Predicted effects of sequential mutations in a nanobody against a 3-hydroxyacyl-CoA dehydrogenase family protein

The target was a 3-hydroxyacyl-CoA dehydrogenase family protein from Halostagnicola sp. A-GB9-2, and the binder was a nanobody of 119 residues. Residues are numbered sequentially along each chain as shown.

Target sequence: MQITVLGAGSMGHGIAQVSAMAGHDVVLRDINSEFVEDGLEGIRDNLQGGVDRDKVTETEMADTLARIEGTTDLEAAVEDADLVVEAVPEDMDLKQEVFADVEAAAGEETVIASNTSSL

Starting binder, the first parent sequence: QVQLVESGGGLVQPGGSLRLSCAASGFTLSDYGLYWVRQAPGKGPEWLSHMFAAGNTKKYTDSVKGRFTISRDNAKNTLYLQMNSLKPDDTAVYYCVAKDTYKAGVFYWGQGTQVTVSS

In silico complex, binder last:
């Protein structure tokens, strides 16, 4: 299954990490390449910490990282996704804009989820 | 020195088949996101297929879906594109591309191999 996570902040890269550890292919997207790189580094640091504490093997870390790719391109990130998880900051105007862009780019069978507890 | 070298292009009749190869040196292909990209005369690049570093997902653009197959042989450090049912519209230079999994927006390109489909 391919899971796309929109937003590379602490929530987003955490979702990406656990999804990839579960064996899914993951695309982590944000609007800025520096945000994406910071998110990918955060995942790497978390996994390395697990390796240092004997909670994760080096092979598991390498396999997990091999399932994750970063991008800034929204259309490319969502057009073949099975699930899109929206993890942008709690700003309803921003969330609505992101949701509209995702619906325009995603396939008809793509499931779109938000991390907000209220709608 | 990181290098990607494509081979296997040539002249082929409509309906024919070709297998392109992309040999990598200076890096391990299974650590990278991998793509085949083609550029027809007078057109922009078309990103045909994508394989995650883990090798689990193979995406295809609609124009080649069902006819082209991306694959990788890790022991030979080589990426392949099997092209069946070739059409004149498939005439292009075909490029192998590797995406850095750590630095967003960093891609390594081969020099390309020409495929010409004509009777």
């Amino acid at each position: 299954m391919q899971i796309t996570v929109l937003g590379a902040g602490s929530m987003g890269h955490g979702i990406a990490q656990v999804s990839a550890m579960a064996g899914h292919d993951v695309v982590l997207r944000d609007i800025n390449s520096e945000f994406v790189e910071d998110g990918l580094e955060g995942i790497r640091d978390n996994l390395q910490g697990g390796v240092d504490r004997d909670k994760v093997t080096e092979t598991e870390m390498a396999d997990t990282l091999a399932r994750i790719e970063g991008t800034t391109d929204l259309e490319a990130a969502v057009e073949d996704a099975d699930l899109v998880v929206e993890a942008v900051p709690e700003d309803m105007d921003l969330k609505q804009e992101v949701f509209a862009d995702v619906e325009a780019a995603a396939g008809e069978e793509t499931v779109i989820a938000s991390n907000t507890s209220s709608l | 020195q990181v290098q990607l070298v494509e081979s296997g292009g040539g002249l082929v009749q409509p309906g024919g088949s070709l297998r392109l190869s992309c040999a990598a040196s200076g890096f391990t292909l299974s650590d990278y996101g991998l793509y085949w990209v083609r550029q027809a005369p007078g057109k922009g690049p078309e990103w045909l297929s994508h394989m995650f570093a883990a090798g689990n997902t193979k995406k295809y653009t609609d124009s080649v879906k069902g006819r082209f197959t991306i694959s990788r042989d890790n022991a030979k450090n080589t990426l392949y594109l099997q092209m069946n049912s070739l059409k004149p519209d498939d005439t292009a230079v075909y490029y192998c591309v590797a995406k850095d999994t750590y630095k967003a927006g960093v891609f390594y390109w081969g020099q390309g191999t020409q495929v010409t489909v004509s009777s």

All structures and binding outcomes described here were computed, by scoring model-generated interfaces, and none was measured.

The first design combined G33→R in CDR1 with N56→D in CDR2. In this model, G33→R + N56→D appeared to leave the binder worse at binding the target, and the parent sequence was kept. In the parent, G33 made only slight contact with the target's E69, and N56 lay at the margin of D25 and R67. Neither new side chain was placed reliably. One possible reason is charge: D56 would have brought a second acid near the target's D25. The two mutations were not separated, so neither can be blamed alone.

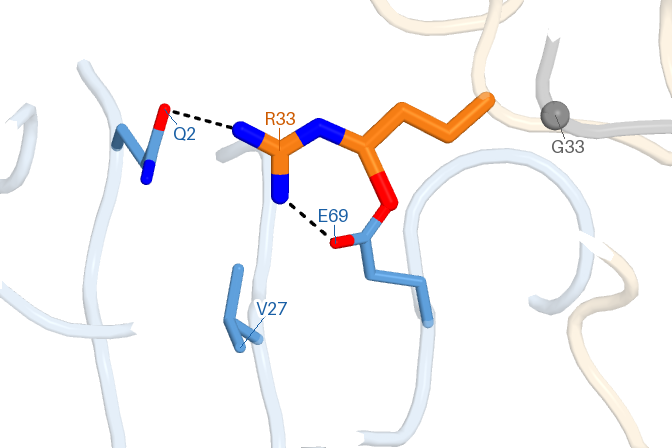
Close-up of G33→R, with the old side chain in gray, the new one in orange and the target's Q2, V27 and E69 in blue. In every panel, a dashed line is a polar contact in that particular model; the text goes by what most predictions agree on, which may be fewer bonds.

The next design changed two CDR3 residues, K99→L + A104→Y. For binding to the target, the pair was predicted to be detrimental, and the parent sequence stood. K99 had reached the backbone of the target's G70 with a side-chain hydrogen bond, while A104 had packed on S33 and V36 and made a backbone hydrogen bond to E37. No trustworthy contacts were modelled for L99 or Y104. Leucine cannot form the hydrogen bond that lysine made, which may have contributed, but the share of each mutation is unknown.

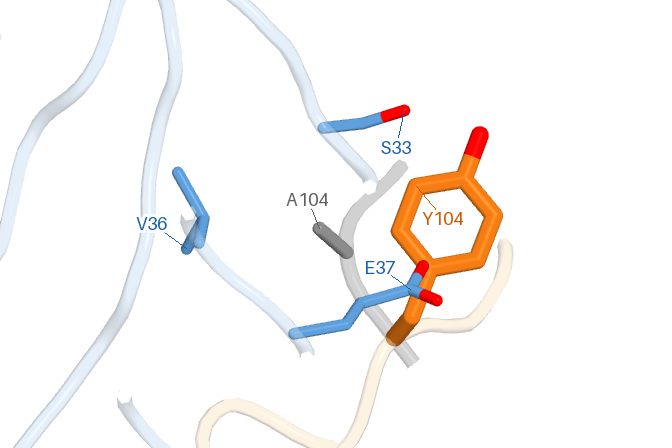
Close-up of A104→Y, laid onto the parent's pose, with the target's S33, V36 and E37.

A54→V was then made in CDR2. For A54→V, predicted binding to the target was lower, so A54 was retained. This alanine sat against the target's A66 and R67 and shared a backbone-to-backbone hydrogen bond with A66. The model gave no dependable position for V54. The likeliest explanation is size: valine is bulkier than alanine, and the space beside A66 may be tight.

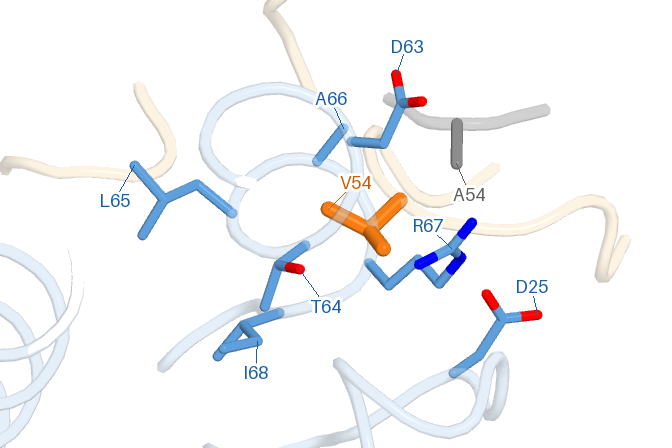
Close-up of A54→V, laid onto the parent's pose, with target residues including D25, A66 and R67.

The following design carried F52→K, also in CDR2. Computed against the parent sequence, F52→K was negative for binding, and it was not adopted. F52 had lain across the target's Q2, D25, V27 and E69. Lysine's contacts could not be modelled with confidence. Its positive charge might have been expected to suit D25 and E69, yet the prediction favored phenylalanine, perhaps because lysine lacks a broad nonpolar ring to cover V27.

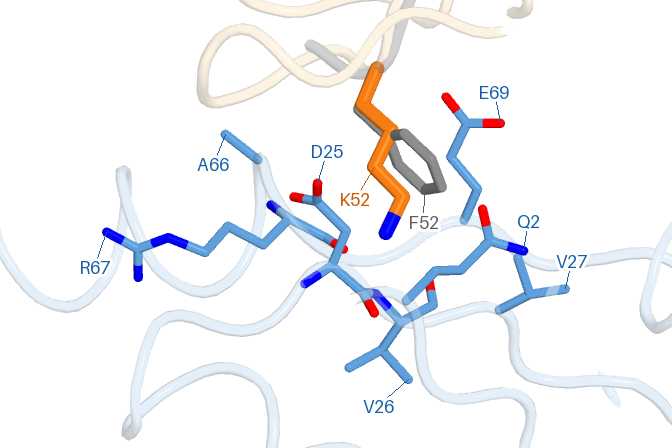
Close-up of F52→K, laid onto the parent's pose, with target residues including Q2, D25, V27 and E69.

Position 54 was changed again, this time by A54→S. In this model, A54→S appeared to leave the binder better at binding the target, and S54 became part of the parent sequence. The backbone hydrogen bond with the target's A66 and the packing on A66 and R67 were all kept, and the serine side chain added a hydrogen bond to D25. Serine is only slightly larger than alanine, so it probably gained a polar contact without crowding the site.

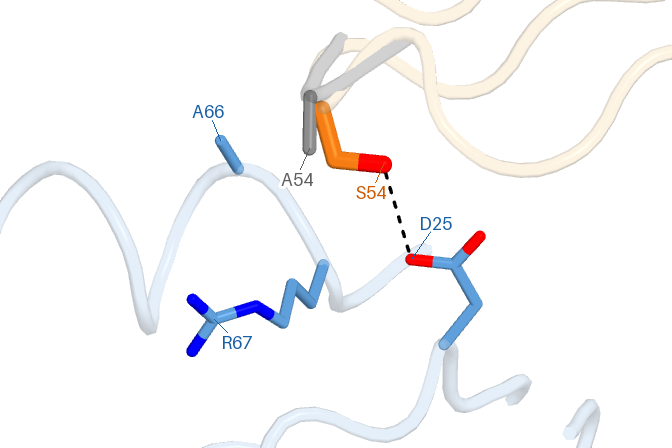
Close-up of A54→S, with the target's D25, A66 and R67.

With S54 in place, F52→V was made. For binding to the target, F52→V was predicted to be strongly detrimental, and F52 was kept. The phenylalanine had covered Q2, D25, V27 and E69 of the target, whereas the placement of V52 was unreliable. Valine is nonpolar too, but it is smaller and has no aromatic ring, so it probably could not cover the same surface.

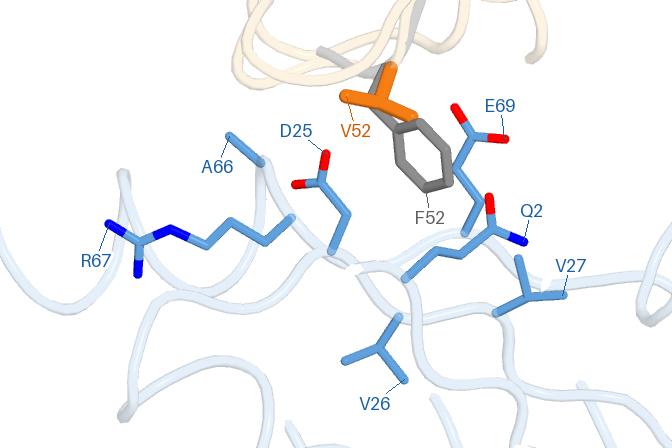
Close-up of F52→V, laid onto the parent's pose, with target residues including Q2, D25, V27 and E69.

The next design joined two CDR2 mutations, F52→Y + K59→V. For this pair, predicted binding to the target was much lower, and the parent sequence was unchanged. Beyond the contacts of F52 already described, K59 had made a hydrogen bond to the target's Q2 and packed on D80. Neither replacement had a confident position. Valine cannot make the hydrogen bond to Q2, which may have added to the loss, but this design does not show how much came from either residue.

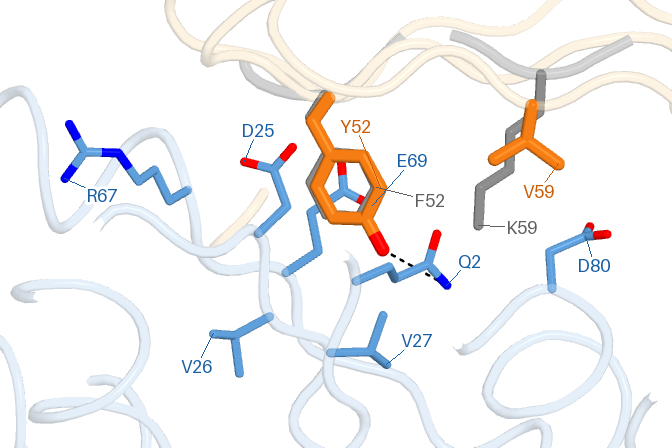
Close-up of F52→Y + K59→V, with target residues including Q2, D25, V27, E69 and D80.

A104→I was then made in CDR3. Computed against the parent sequence, A104→I was strongly positive for binding, and I104 was carried forward. A104 had touched the target's S33 and V36, and its backbone had bonded to E37. I104 kept all of this and extended its packing to E37 and G70. Elsewhere, F52 gained packing on R67 but lost Q2, and Y102 gained L40 but lost a hydrogen bond to R44. The larger nonpolar side chain probably filled space that alanine had left open against this helix.

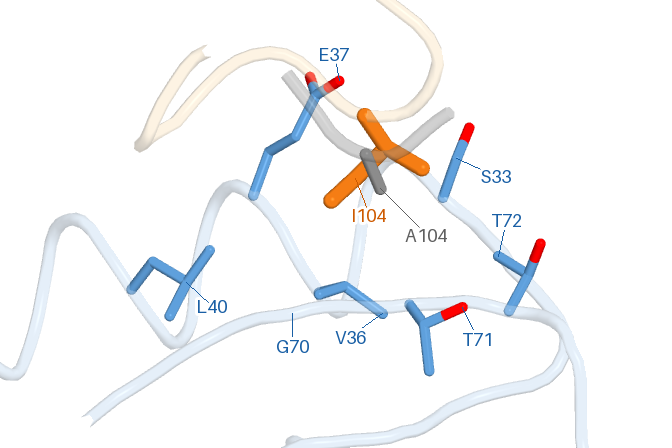
Close-up of A104→I, with target residues including S33, V36, E37 and G70.

N56→Y followed, in CDR2. In this model, N56→Y appeared to leave the binder no better or worse at binding the target, and N56 was retained. The asparagine had only grazed the target's D25 and R67, and the tyrosine still made no more than slight contact with D25. A large aromatic side chain therefore found little to pack against, which fits a position at the edge of the interface.

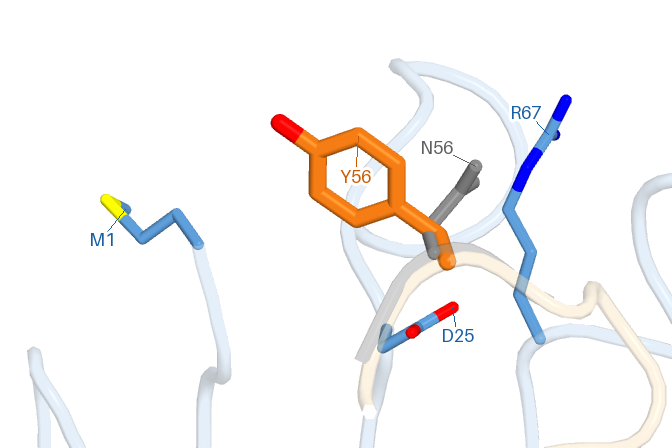
Close-up of N56→Y, with the target's M1, D25 and R67.

The next design combined F52→W + S54→G. For binding to the target, this pair was predicted to be strongly detrimental, and the parent sequence stood. By then F52 packed on the target's D25, V27, R67 and E69, while S54 held its hydrogen bond to D25 and its backbone bond with A66. Neither new residue was positioned with confidence. Tryptophan is larger than phenylalanine and may not have fitted, while glycine has no side chain with which to bond D25. The design cannot tell these causes apart.

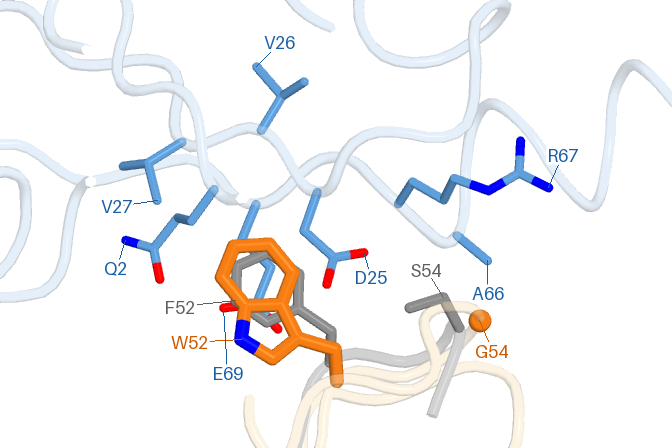
Close-up of F52→W + S54→G, with target residues including D25, V27, A66, R67 and E69.

F52→Y was next made alone. For F52→Y, predicted binding to the target was much lower, and F52 remained. Here the contacts were modelled: Y52 still packed on the target's D25 and E69 but no longer on V27 or R67. Y102 gained a hydrogen bond to R44, which evidently did not compensate. Tyrosine differs from phenylalanine only by a hydroxyl group, so the added polarity was probably unwelcome at this spot.

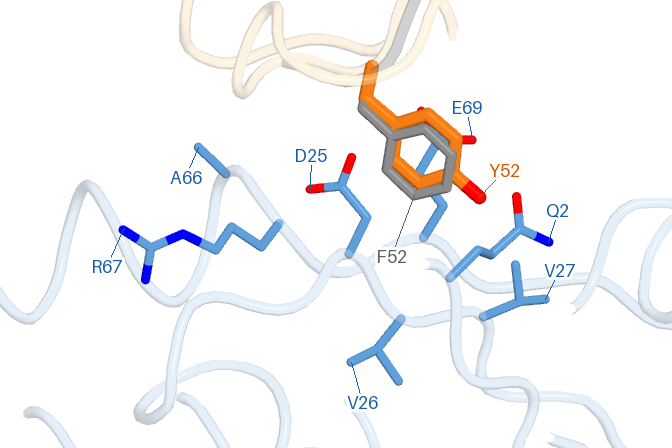
Close-up of F52→Y, with target residues including D25, V27, R67 and E69.

S54→G was likewise made alone. Computed against the parent sequence, S54→G was strongly negative for binding, and S54 was kept. Glycine preserved the backbone hydrogen bond with the target's A66 but lost the bond to D25 and the packing on A66 and R67. F52 regained Q2 and K59 bonded to the backbone of D80, while Y102 lost L40. The missing serine side chain is the simplest explanation.

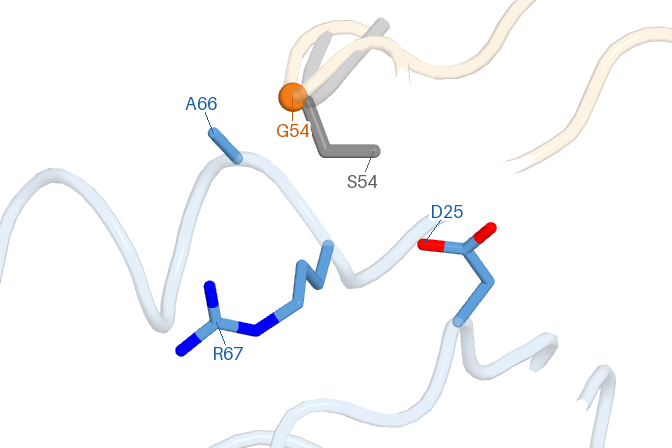
Close-up of S54→G, with the target's D25, A66 and R67.

The next design carried K99→G + K103→R in CDR3. In this model, the pair appeared to leave the binder worse at binding the target, and both lysines were retained. G99 lost the hydrogen bond to the backbone of the target's G70 and had no lasting contact of its own. R103, like K103, only skimmed E37, and Y102 lost its packing on L40. Loss of the lysine side chain at 99 may be the larger factor, though the mutations were not tested apart.

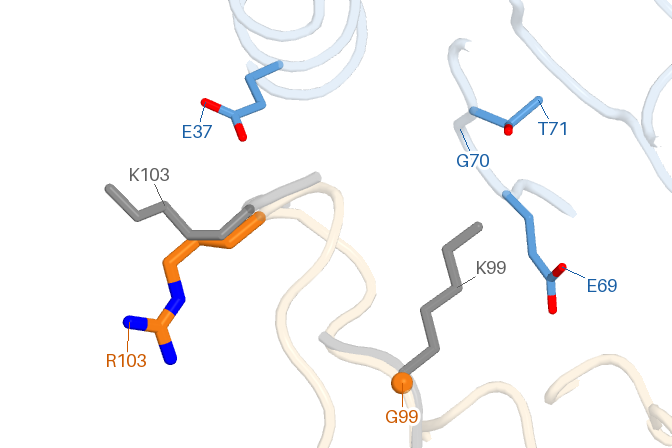
Close-up of K99→G + K103→R, with the target's E37, E69, G70 and T71.

F52→R came next. For binding to the target, F52→R was predicted to be strongly detrimental, and the parent sequence was unchanged. F52 had packed on the target's D25, V27, R67 and E69, and no reliable arrangement was found for R52. Although the acids D25 and E69 lie here, so does the positively charged R67, which may have repelled the arginine.

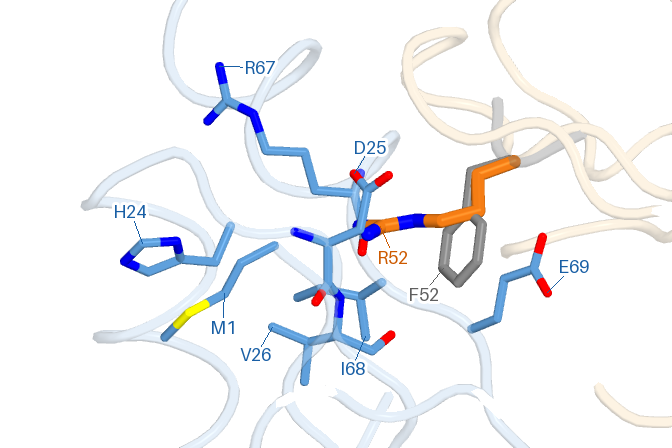
Close-up of F52→R, laid onto the parent's pose, with target residues including D25, R67 and E69.

The same position was then cut back by F52→A. For F52→A, predicted binding to the target was much lower, and F52 was kept. The model did not place A52 with confidence against D25, V27, R67 and E69. Alanine is nonpolar but far too small to replace the ring, which is the probable cause.

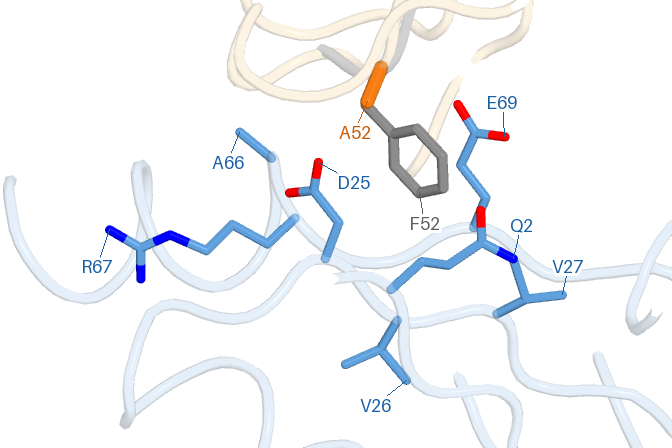
Close-up of F52→A, laid onto the parent's pose, with target residues including D25, V27, R67 and E69.

Y35→A was made in CDR1. Computed against the parent sequence, Y35→A was strongly negative for binding, and Y35 stayed. The tyrosine had made only marginal contact with the target's E69, and the alanine made none that persisted. So small a contact does not explain so large a predicted loss. The tyrosine may instead help to support the neighboring loops, but the contacts do not show this.

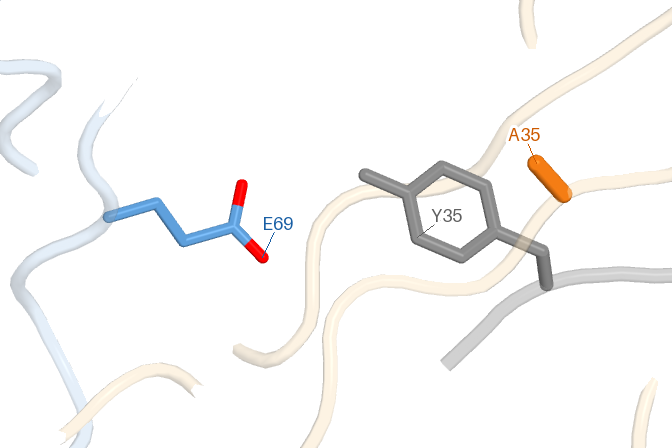
Close-up of Y35→A, with the target's E69.

The next design joined K59→T in CDR2 with Y102→F in CDR3. In this model, K59→T + Y102→F appeared to leave the binder better at binding the target, and both were adopted. T59 lost the hydrogen bond to the target's Q2 but still packed on D80. F102 kept L40 and R44 and added L65. F52 also gained Q2 and V26, and K99 formed a salt bridge with E69. Removing the tyrosine's hydroxyl probably suited the nonpolar L40 and L65, but the gain cannot be divided between the two mutations.

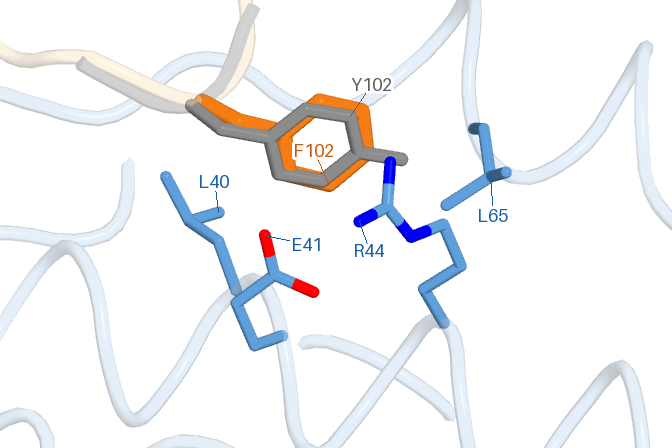
Close-up of Y102→F, with the target's L40, E41, R44 and L65.

This last parent sequence was the best design overall. It differed from the starting binder by A54→S, K59→T, Y102→F and A104→I, and was predicted to bind far better.

Final binder: QVQLVESGGGLVQPGGSLRLSCAASGFTLSDYGLYWVRQAPGKGPEWLSHMFASGNTKTYTDSVKGRFTISRDNAKNTLYLQMNSLKPDDTAVYYCVAKDTFKIGVFYWGQGTQVTVSS

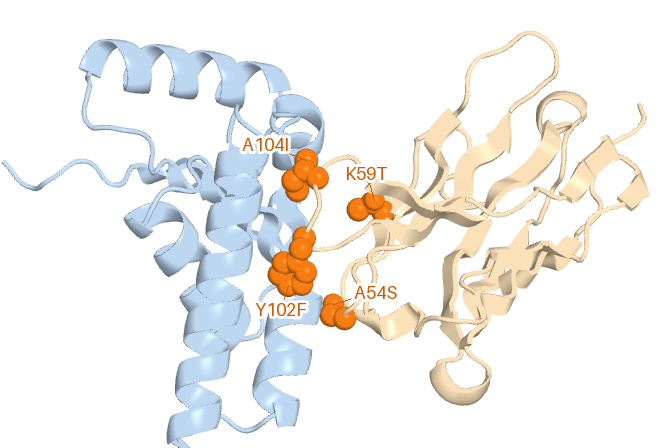
The whole final complex, with the target in pale blue, the binder in pale orange and the side chains that differ from the start as orange spheres.

Taken together, the predictions favor a binder that meets this target with a nonpolar center and a few well-placed polar contacts. Position 52 calls for phenylalanine, which packs on Q2, D25, V26, V27, R67 and E69. Smaller (V, A), charged (K, R) and hydroxylated (Y) replacements were all predicted to be worse, and tryptophan fared no better, though it was tried only alongside S54→G. Position 54 needs a small side chain able to hydrogen bond to D25: serine was favored over alanine and glycine, and valine was disfavored against alanine. Position 104 favors a medium-sized nonpolar residue such as isoleucine against S33, V36, E37 and G70; tyrosine there was tried only together with the loss of K99. Lysine at 99 appears worth keeping for its bonds to G70 and E69, although both of its replacements came with a second mutation. Phenylalanine at 102 and threonine at 59 were favored as a pair, so their separate values remain open. Y35 should be kept, even though its contacts do not explain why. Position 56 tolerated tyrosine without benefit and offers little to gain. Above all, the predictions advise against placing charge or extra polarity at 52, or bulk at 54.